Editing a nanobody against endonuclease III

The starting design is a 124-residue nanobody, modelled with all three CDR loops and part of its framework against endonuclease III, a DNA repair enzyme, here from the PVC group of bacteria.

Target sequence, which may cover just one domain: MNRIVSVIKKAERELKRTEIKNHTIGAYLSDPYQILIAGILSSRTRDDVTFYASKRLFSVAASPRKLVKLSLKQIYKLIRPVGFYRKKSKNILKVSRALIRDFGSKVPQSQDDLLKLPGVGSKTANLVLSLLYHKPFICVDTHVHRVFNRLGLVSTPKPQETERALRLLVPKKYWSRINPVFVLFGQNICLPLSPYCSRCKLRSLCKRKGVKYAR

Starting nanobody: QVQLQESGGGLVQTGGSLRLSCKASGRTSNMQSVAWSRQAPGKQREFVASIIWSSDNTYYSGSVKGRFTVSRDNAKETVYLQMNDLKPEDSAVYYCAALVLVKSRGFDFALEYWGRGTQVTVSS

Computed backbone of the complex, before any changes:
Amino acid sequence: MNRIVSVIKKAERELKRTEIKNHTIGAYLSDPYQILIAGILSSRTRDDVTFYASKRLFSVAASPRKLVKLSLKQIYKLIRPVGFYRKKSKNILKVSRALIRDFGSKVPQSQDDLLKLPGVGSKTANLVLSLLYHKPFICVDTHVHRVFNRLGLVSTPKPQETERALRLLVPKKYWSRINPVFVLFGQNICLPLSPYCSRCKLRSLCKRKGVKYAR
Amino acid sequence: QVQLQESGGGLVQTGGSLRLSCKASGRTSNMQSVAWSRQAPGKQREFVASIIWSSDNTYYSGSVKGRFTVSRDNAKETVYLQMNDLKPEDSAVYYCAALVLVKSRGFDFALEYWGRGTQVTVSS
Repeated sequence: MNRIVSVIKKAERELKRTEIKNHTIGAYLSDPYQILIAGILSSRTRDDVTFYASKRLFSVAASPRKLVKLSLKQIYKLIRPVGFYRKKSKNILKVSRALIRDFGSKVPQSQDDLLKLPGVGSKTANLVLSLLYHKPFICVDTHVHRVFNRLGLVSTPKPQETERALRLLVPKKYWSRINPVFVLFGQNICLPLSPYCSRCKLRSLCKRKGVKYAR
Repeated sequence: QVQLQESGGGLVQTGGSLRLSCKASGRTSNMQSVAWSRQAPGKQREFVASIIWSSDNTYYSGSVKGRFTVSRDNAKETVYLQMNDLKPEDSAVYYCAALVLVKSRGFDFALEYWGRGTQVTVSS
């Protein structure tokens, strides 16, 4: 059965062969607070923009107690050109104050508490929880969603439905590999526009659904 | 490679205490976090406690909060689980697991390494 396992292993080999740099949050951050903040910054923002903004921000303030000492103006400078940076600056201050006030300066341990924080969606909450509990979750963003639909392994309209479908199709031991592999694959090979199908090692396993033009 | 070895398990009476150790060896320089999990016969493995390397923040399951404490000693590359006020339902094999950042050309991610486990038995 394991066409999906073959897909995962081939995608990993392709990424290693091409030496593609991984700018996904989980690849460069391992602190739950930093993942939480970077997750808020990443909404509707390119991963490379988020990566450099997070590095600048965390070089100055990598904890709730340090972040709440920054002014909005200081935060604007640190996180530009992240999309919606004024609102995101307010949100990360608000989140950091809430962590200090209600959670002993620690990141909340439940999905319900995480989802109540402004700017925190299920993707960010699941990534935080997977780090805290050493438990695999499947984090599905637009890249993972696009790649698995193009492969023909799912036929789903939104990332949330893709996440549910992948939970049924993917053996649990591979769940934690889905996001870091296929976000990177989607950013560098299976691009939103004109994917590099001619050099894609998944081509023999791919139905190319919805692919009109390819490189 | 990272190798993990748990120790400190044994038989203890209800209300007693034990301290488990998780000694890390090998290529430990990129350890990101350590978690303790446990598995009782016929049950699924469940999370117990974790410690995050960058902040020393600790996290606990609801069933052990207030009774168990996780800590680390960087000089000895050892993580401890202090278990107080033990109950029969705490009887299990206790495992430690480490997340270690693996750097590869162009592709980095954290891998989990697991110890062999140590038995804790709490008699009533």

Numbering runs sequentially along each chain, without an antibody numbering scheme. All structures and effects here are computed by a structure prediction model, not measured.

CDR1 hydrogen bonds to target S30 and H134, while CDR2 stretches from target D31 and P32 across to K106, Q109 and L132. The nanobody's framework residue F47 rests on target Y133, and CDR3 reaches target E19, H134 and V181. Each mutant is made from, and compared with, the baseline, meaning the best design so far.

The first mutant is S55H, at a CDR2 serine that only grazes target D31. It is predicted to be strongly deleterious. The model cannot place the nanobody with confidence, so there are no new contacts to read. A bulky ring may be hard to accommodate at this edge of the loop.

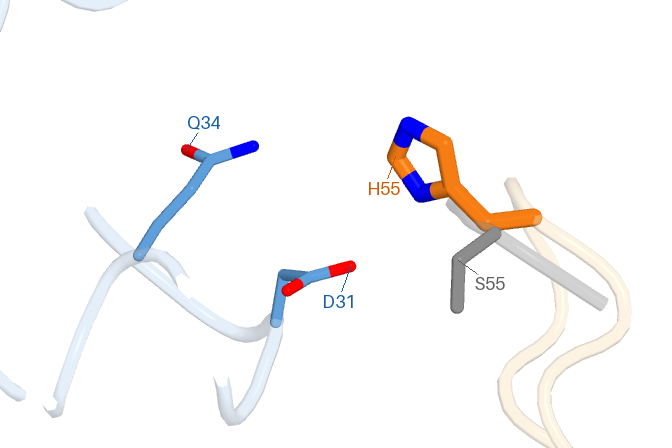
S55H overlaid on the earlier pose near target D31 and Q34, with the old side chain in gray, the new one in orange and target residues in blue. These views use one predicted model apiece and draw its polar contacts as dashes; some don't hold up in repeat predictions, and the text doesn't count them.

Y59K replaces a CDR2 tyrosine that lies against target K106, Q109 and L132 and hydrogen bonds to the backbone of target V107. The edit is predicted to be very harmful, and no reliable pose emerges. Lysine probably cannot stand in for the broad aromatic surface, and it would bring a positive charge close to target K106.

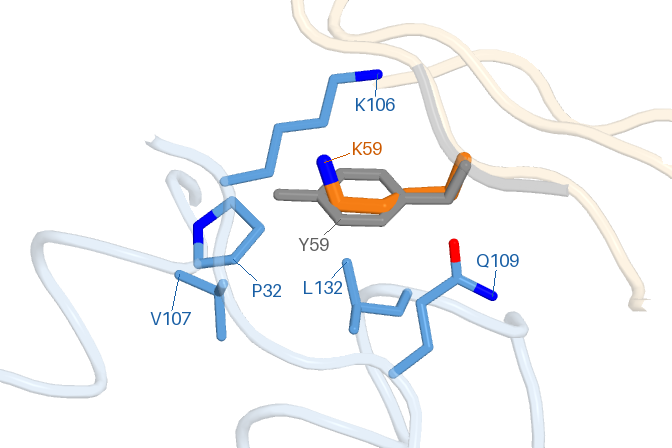
Y59K overlaid on the earlier pose, with target P32, K106, V107, Q109 and L132.

N57R+L99D changes a CDR2 asparagine resting on target K106 and a CDR3 leucine in light contact with target L131 and H134. The pair is predicted to be strongly deleterious, leaving the binding mode uncertain. Arginine could repel the target lysine, and aspartate would put a charge beside a hydrophobic side chain, but the two effects cannot be separated.

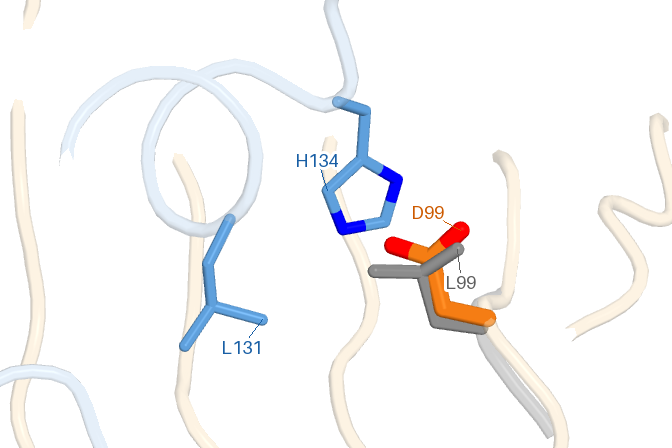
L99D overlaid on the earlier pose, beside target L131 and H134.

N57D+L111E pairs a different replacement for the asparagine on target K106 with an edit at a CDR3 leucine that has no consistent target contact. This mutant is predicted to be strongly beneficial and becomes the baseline. The pose shifts: D57 still lies against target K106, and E111 forms a salt bridge with target R177. Nanobody S33 and L99 engage target L131, and I52 meets target L132, while Y59 and Y60 give up hydrogen bonds to target V107 and Q109. Placing acids near basic target residues plausibly helps, though neither edit can be credited alone.

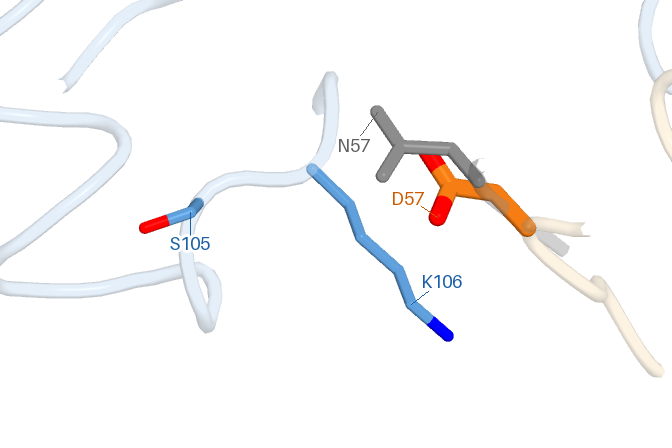
N57D beside target S105 and K106.

A110L enlarges a CDR3 alanine whose backbone hydrogen bonds to target S176. It is predicted to be harmful. That bond survives, but others go, between nanobody S33 and target L131 and between nanobody S104 and target R177. The leucine adds no packing of its own, so its bulk may simply disturb the loop.

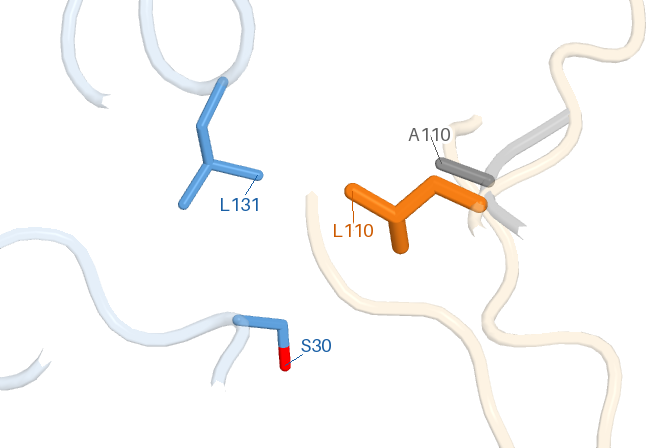
A110L with target S30 and L131.

A98S adds a hydroxyl to a CDR3 alanine that brushes target H134. The effect is predicted to be deleterious. Serine touches the histidine just as lightly, and despite some gains elsewhere, nanobody E112 loses its hydrogen bond to target H134 and S104 its bond to target R177. The cost seems indirect, perhaps arising from how the base of CDR3 sits.

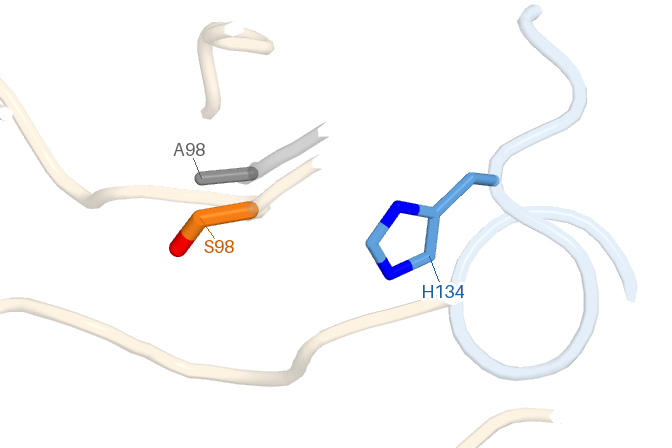
A98S next to target H134.

L99F puts an aromatic ring in place of the leucine that now nestles against target L131 and H134. It is predicted to be very harmful. Phenylalanine touches the same residues, and the contact changes elsewhere are too modest to explain so large a drop. One possibility is that the site is sensitive to shape, so that being hydrophobic is not enough.

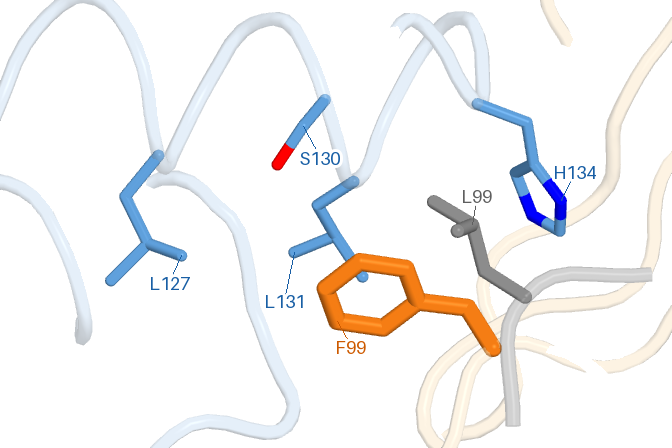
L99F among target L127, S130, L131 and H134.

S55N returns to the serine at the margin of target D31. This edit is predicted to be helpful and is carried forward with N57D+L111E. Asparagine only skims target D31 and P32, but neighboring nanobody S54 now packs against target D31, and D108 in CDR3 meets target A27. A compact amide may settle the CDR2 turn in a way that histidine's ring cannot.

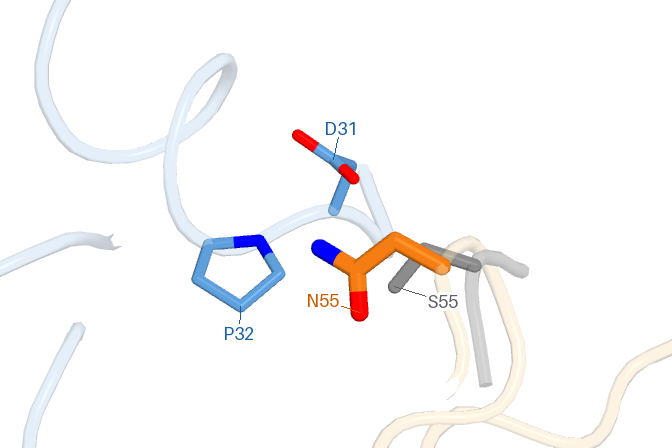
S55N near target D31 and P32.

F107Y adds a hydroxyl to the CDR3 phenylalanine that sits on target L15, N22 and L184. It is predicted to be neutral, so the baseline keeps phenylalanine. Tyrosine hydrogen bonds to target E12 and touches target V181, holding on to L15 and N22 but leaving L184. Nanobody S104 also loses its bond to target R177. The gains and losses appear to cancel.

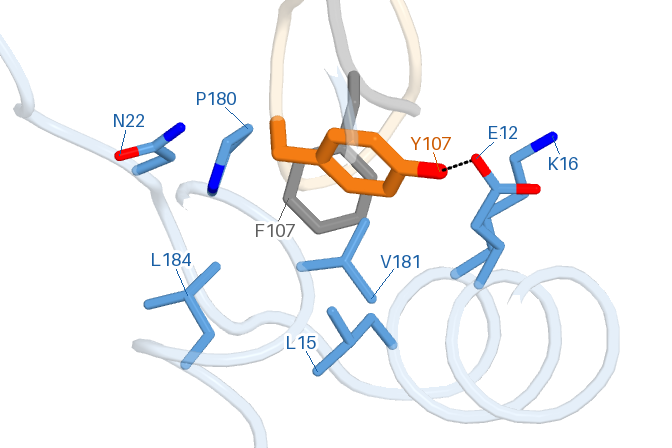
F107Y with target E12, L15, K16, N22, P180, V181 and L184.

L99N swaps the leucine on target L131 and H134 for a polar residue of similar size. The mutant is predicted to be deleterious. Asparagine keeps contact with the histidine but lets go of target L131. Together with L99F, this suggests that the position needs both leucine's nonpolar surface and its shape.

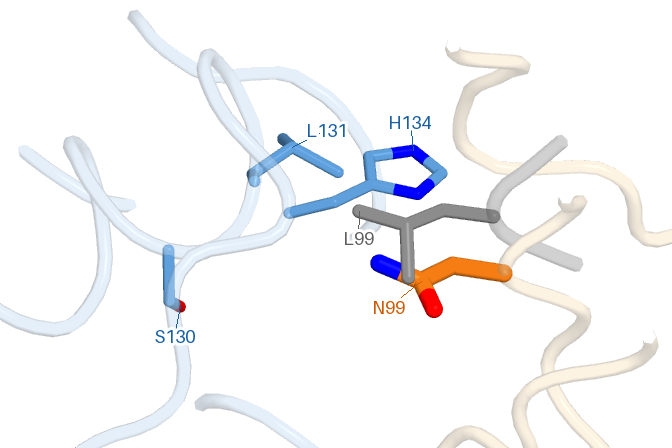
L99N with target S130, L131 and H134.

N55H replaces the baseline's asparagine, which lightly touches target D31 and P32. It is predicted to be strongly harmful. Histidine still grazes target D31, but nanobody Q32 and S33 lose contacts with target L131, and E112 loses its hydrogen bond to target H134. Histidine has now fared badly here in two backgrounds, possibly because its ring nudges the nanobody away from the neighboring patch.

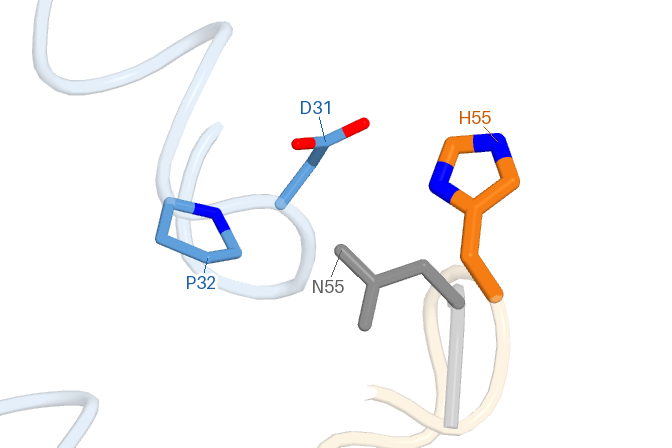
N55H beside target D31 and P32.

S104E alters the CDR3 serine that hydrogen bonds to target R177. The change is predicted to be harmless but brings no advantage, and it is not kept. Glutamate makes a salt bridge with target K16 instead, and nanobody R105 no longer sits close to the like charge of target R13. One polar partner seems to have been exchanged for another of similar worth.

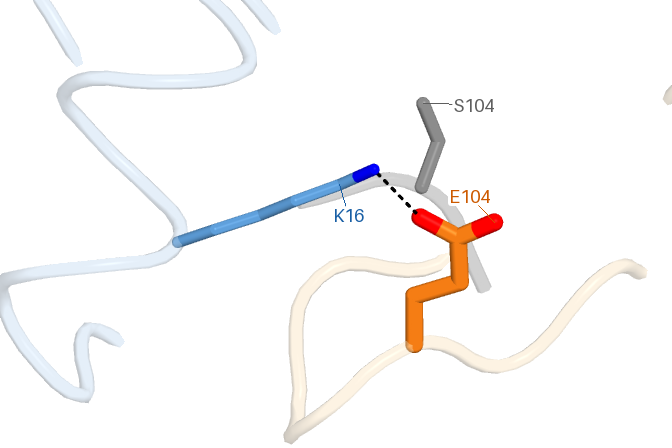
S104E beside target K16, with the earlier nanobody overlaid on the new pose.

A97R+F109I edits two CDR3 residues, an alanine just within reach of target H134 and a phenylalanine lying across target R177, P180 and V181. The combination is predicted to be strongly deleterious, and the model finds no convincing placement. Arginine may be too large for the base of the loop, or isoleucine may cover too little of the ring's footprint. Either could be responsible.

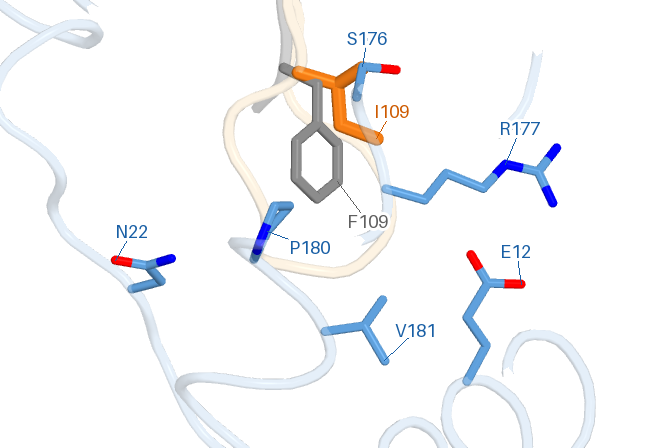
F109I with target E12, N22, S176, R177, P180 and V181.

I52L+Y59H changes the CDR2 isoleucine on target P32, L131 and L132, along with the tyrosine on target Q109 and L132. The result is predicted to be very harmful. L52 keeps the same partners, while H59 trades target Q109 for Y133. The pose moves, breaking the hydrogen bonds from nanobody Q32 and S54 to target S30 and D31 and separating D57 from target K106. Even conservative edits may tilt this face, although which of the two does so is unknown.

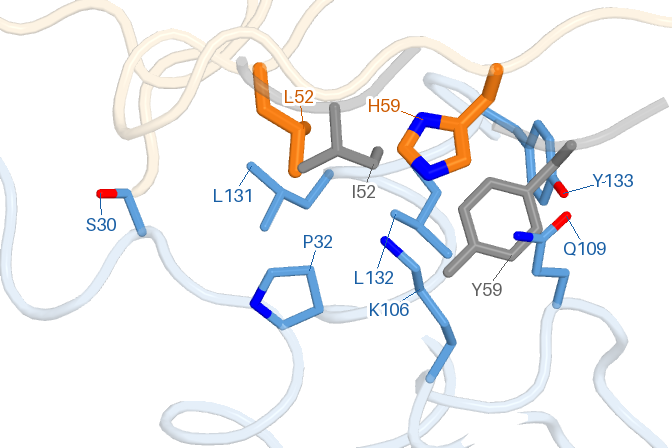
I52L+Y59H with target S30, P32, K106, Q109, L131, L132 and Y133.

S33D puts an acid at the CDR1 serine that hydrogen bonds to target H134 and the backbone of target L131. It is predicted to be highly deleterious, with no trustworthy pose to inspect. Serine's hydroxyl can donate a hydrogen bond to a backbone carbonyl, which a charged aspartate cannot. Burying that charge may add to the cost.

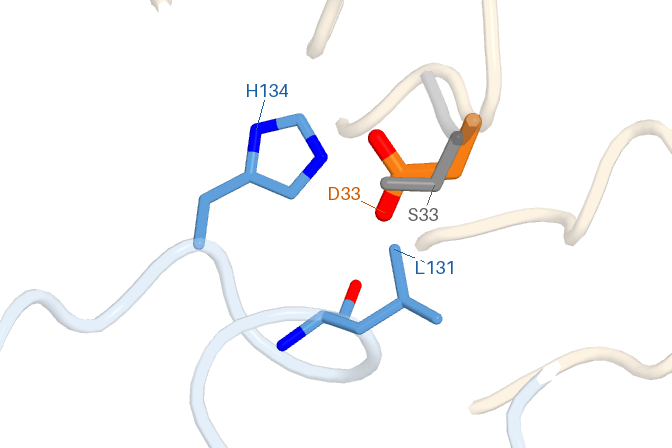
S33D overlaid on the earlier pose, next to target L131 and H134.

I52K changes the isoleucine against target P32, L131 and L132, this time on its own. The edit is predicted to be strongly harmful, and the nanobody's position becomes uncertain. These partners are all nonpolar, so a lysine among them would probably lose its surrounding water with little to compensate.

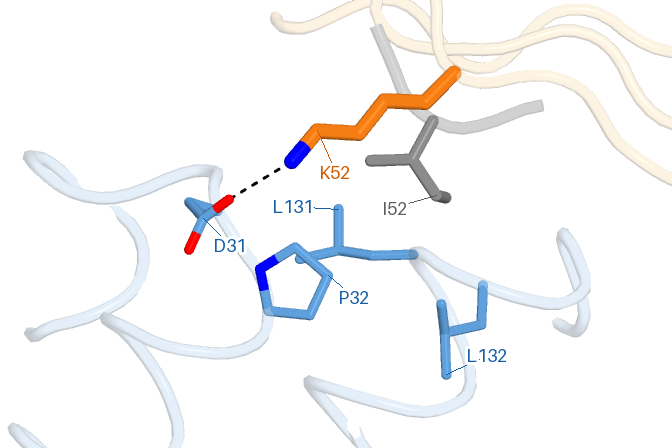
I52K with target D31, P32, L131 and L132.

S104G removes the side chain that hydrogen bonds to target R177. It is predicted to be beneficial and joins the baseline. Glycine has no lasting target contact. Nanobody F107 gains target V181, F109 leaves target P180 and V181, and R105 is no longer close to target R13. That relief of like charges also occurs in the neutral S104E mutant, so it is unlikely to be the whole explanation. Glycine's flexibility may let CDR3 adopt a more comfortable shape.

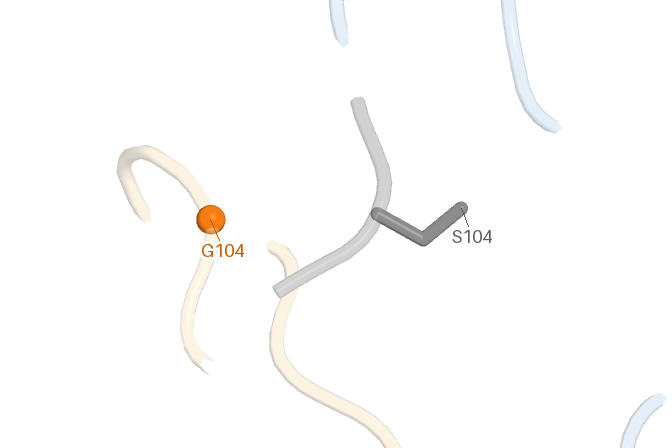
S104G with the earlier nanobody overlaid on the new pose and no target residue near enough to be drawn.

D57K+L101S reverses the charge beside target K106 and shrinks a CDR3 leucine that rests on target A27. The pair is predicted to be strongly deleterious, and it yields no dependable pose. Repulsion between the lysines and the loss of nonpolar packing are both plausible causes. The outcome echoes N57R+L99D, but each of these mutants also removes a leucine, so the charge is never tested alone.

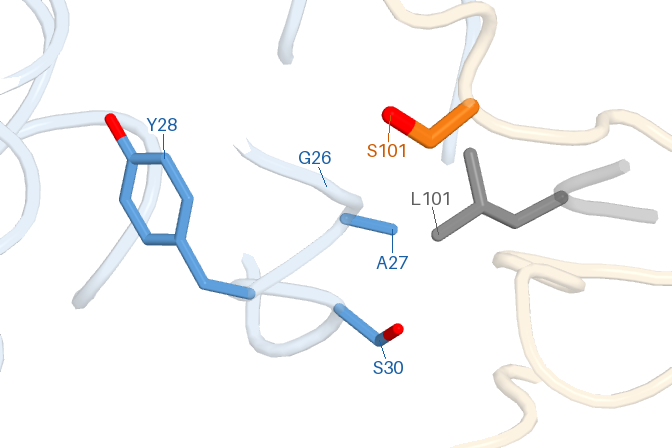
L101S with target G26, A27, Y28 and S30.

The best design overall is S55N+N57D+S104G+L111E. It is predicted to be a large improvement on the start, and its interface is modelled with confidence.

Final nanobody: QVQLQESGGGLVQTGGSLRLSCKASGRTSNMQSVAWSRQAPGKQREFVASIIWSNDDTYYSGSVKGRFTVSRDNAKETVYLQMNDLKPEDSAVYYCAALVLVKGRGFDFAEEYWGRGTQVTVSS

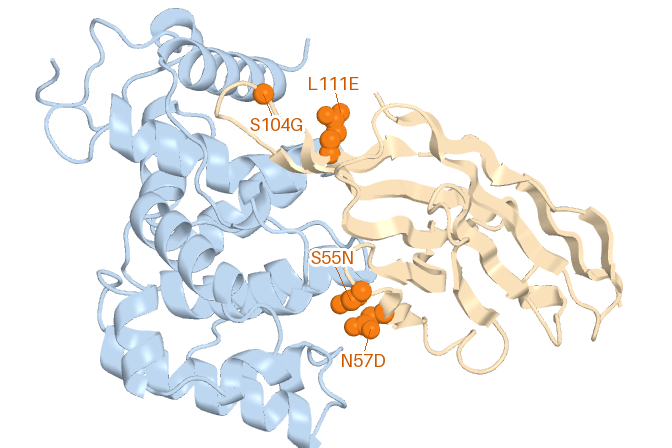
The final complex, with the target in pale blue, the nanobody in pale orange and the side chains that differ from the start as orange spheres.

The predictions favor a binder that fits closely over target P32 and the stretch from L131 to H134. On the nanobody, that means isoleucine at 52, leucine at 99 and tyrosine at 59, with the unedited F47 on target Y133. Hydrogen bonds surround this packing: a small, uncharged serine at 33 reaches target L131 and H134, E112 also reaches target H134, and Q32 holds target S30. Asparagine is preferred at 55, and in the final model it joins S54 in hydrogen bonding to target D31.

Toward the edges, the predictions favor acids at nanobody 57 and 111, facing target K106 and R177, with the caveat that they were only tested together. CDR3 does best with glycine at 104 and accepts either phenylalanine or tyrosine at 107, where the final ring covers target L15, K16, N22, V181 and L184.

The changes to avoid, by these predictions, are charges at nanobody 33, 52 or 59, histidine at 55, phenylalanine or asparagine at 99, serine at 98 and leucine at 110. A positive charge at 57 is also suspect, though that evidence comes only from paired edits.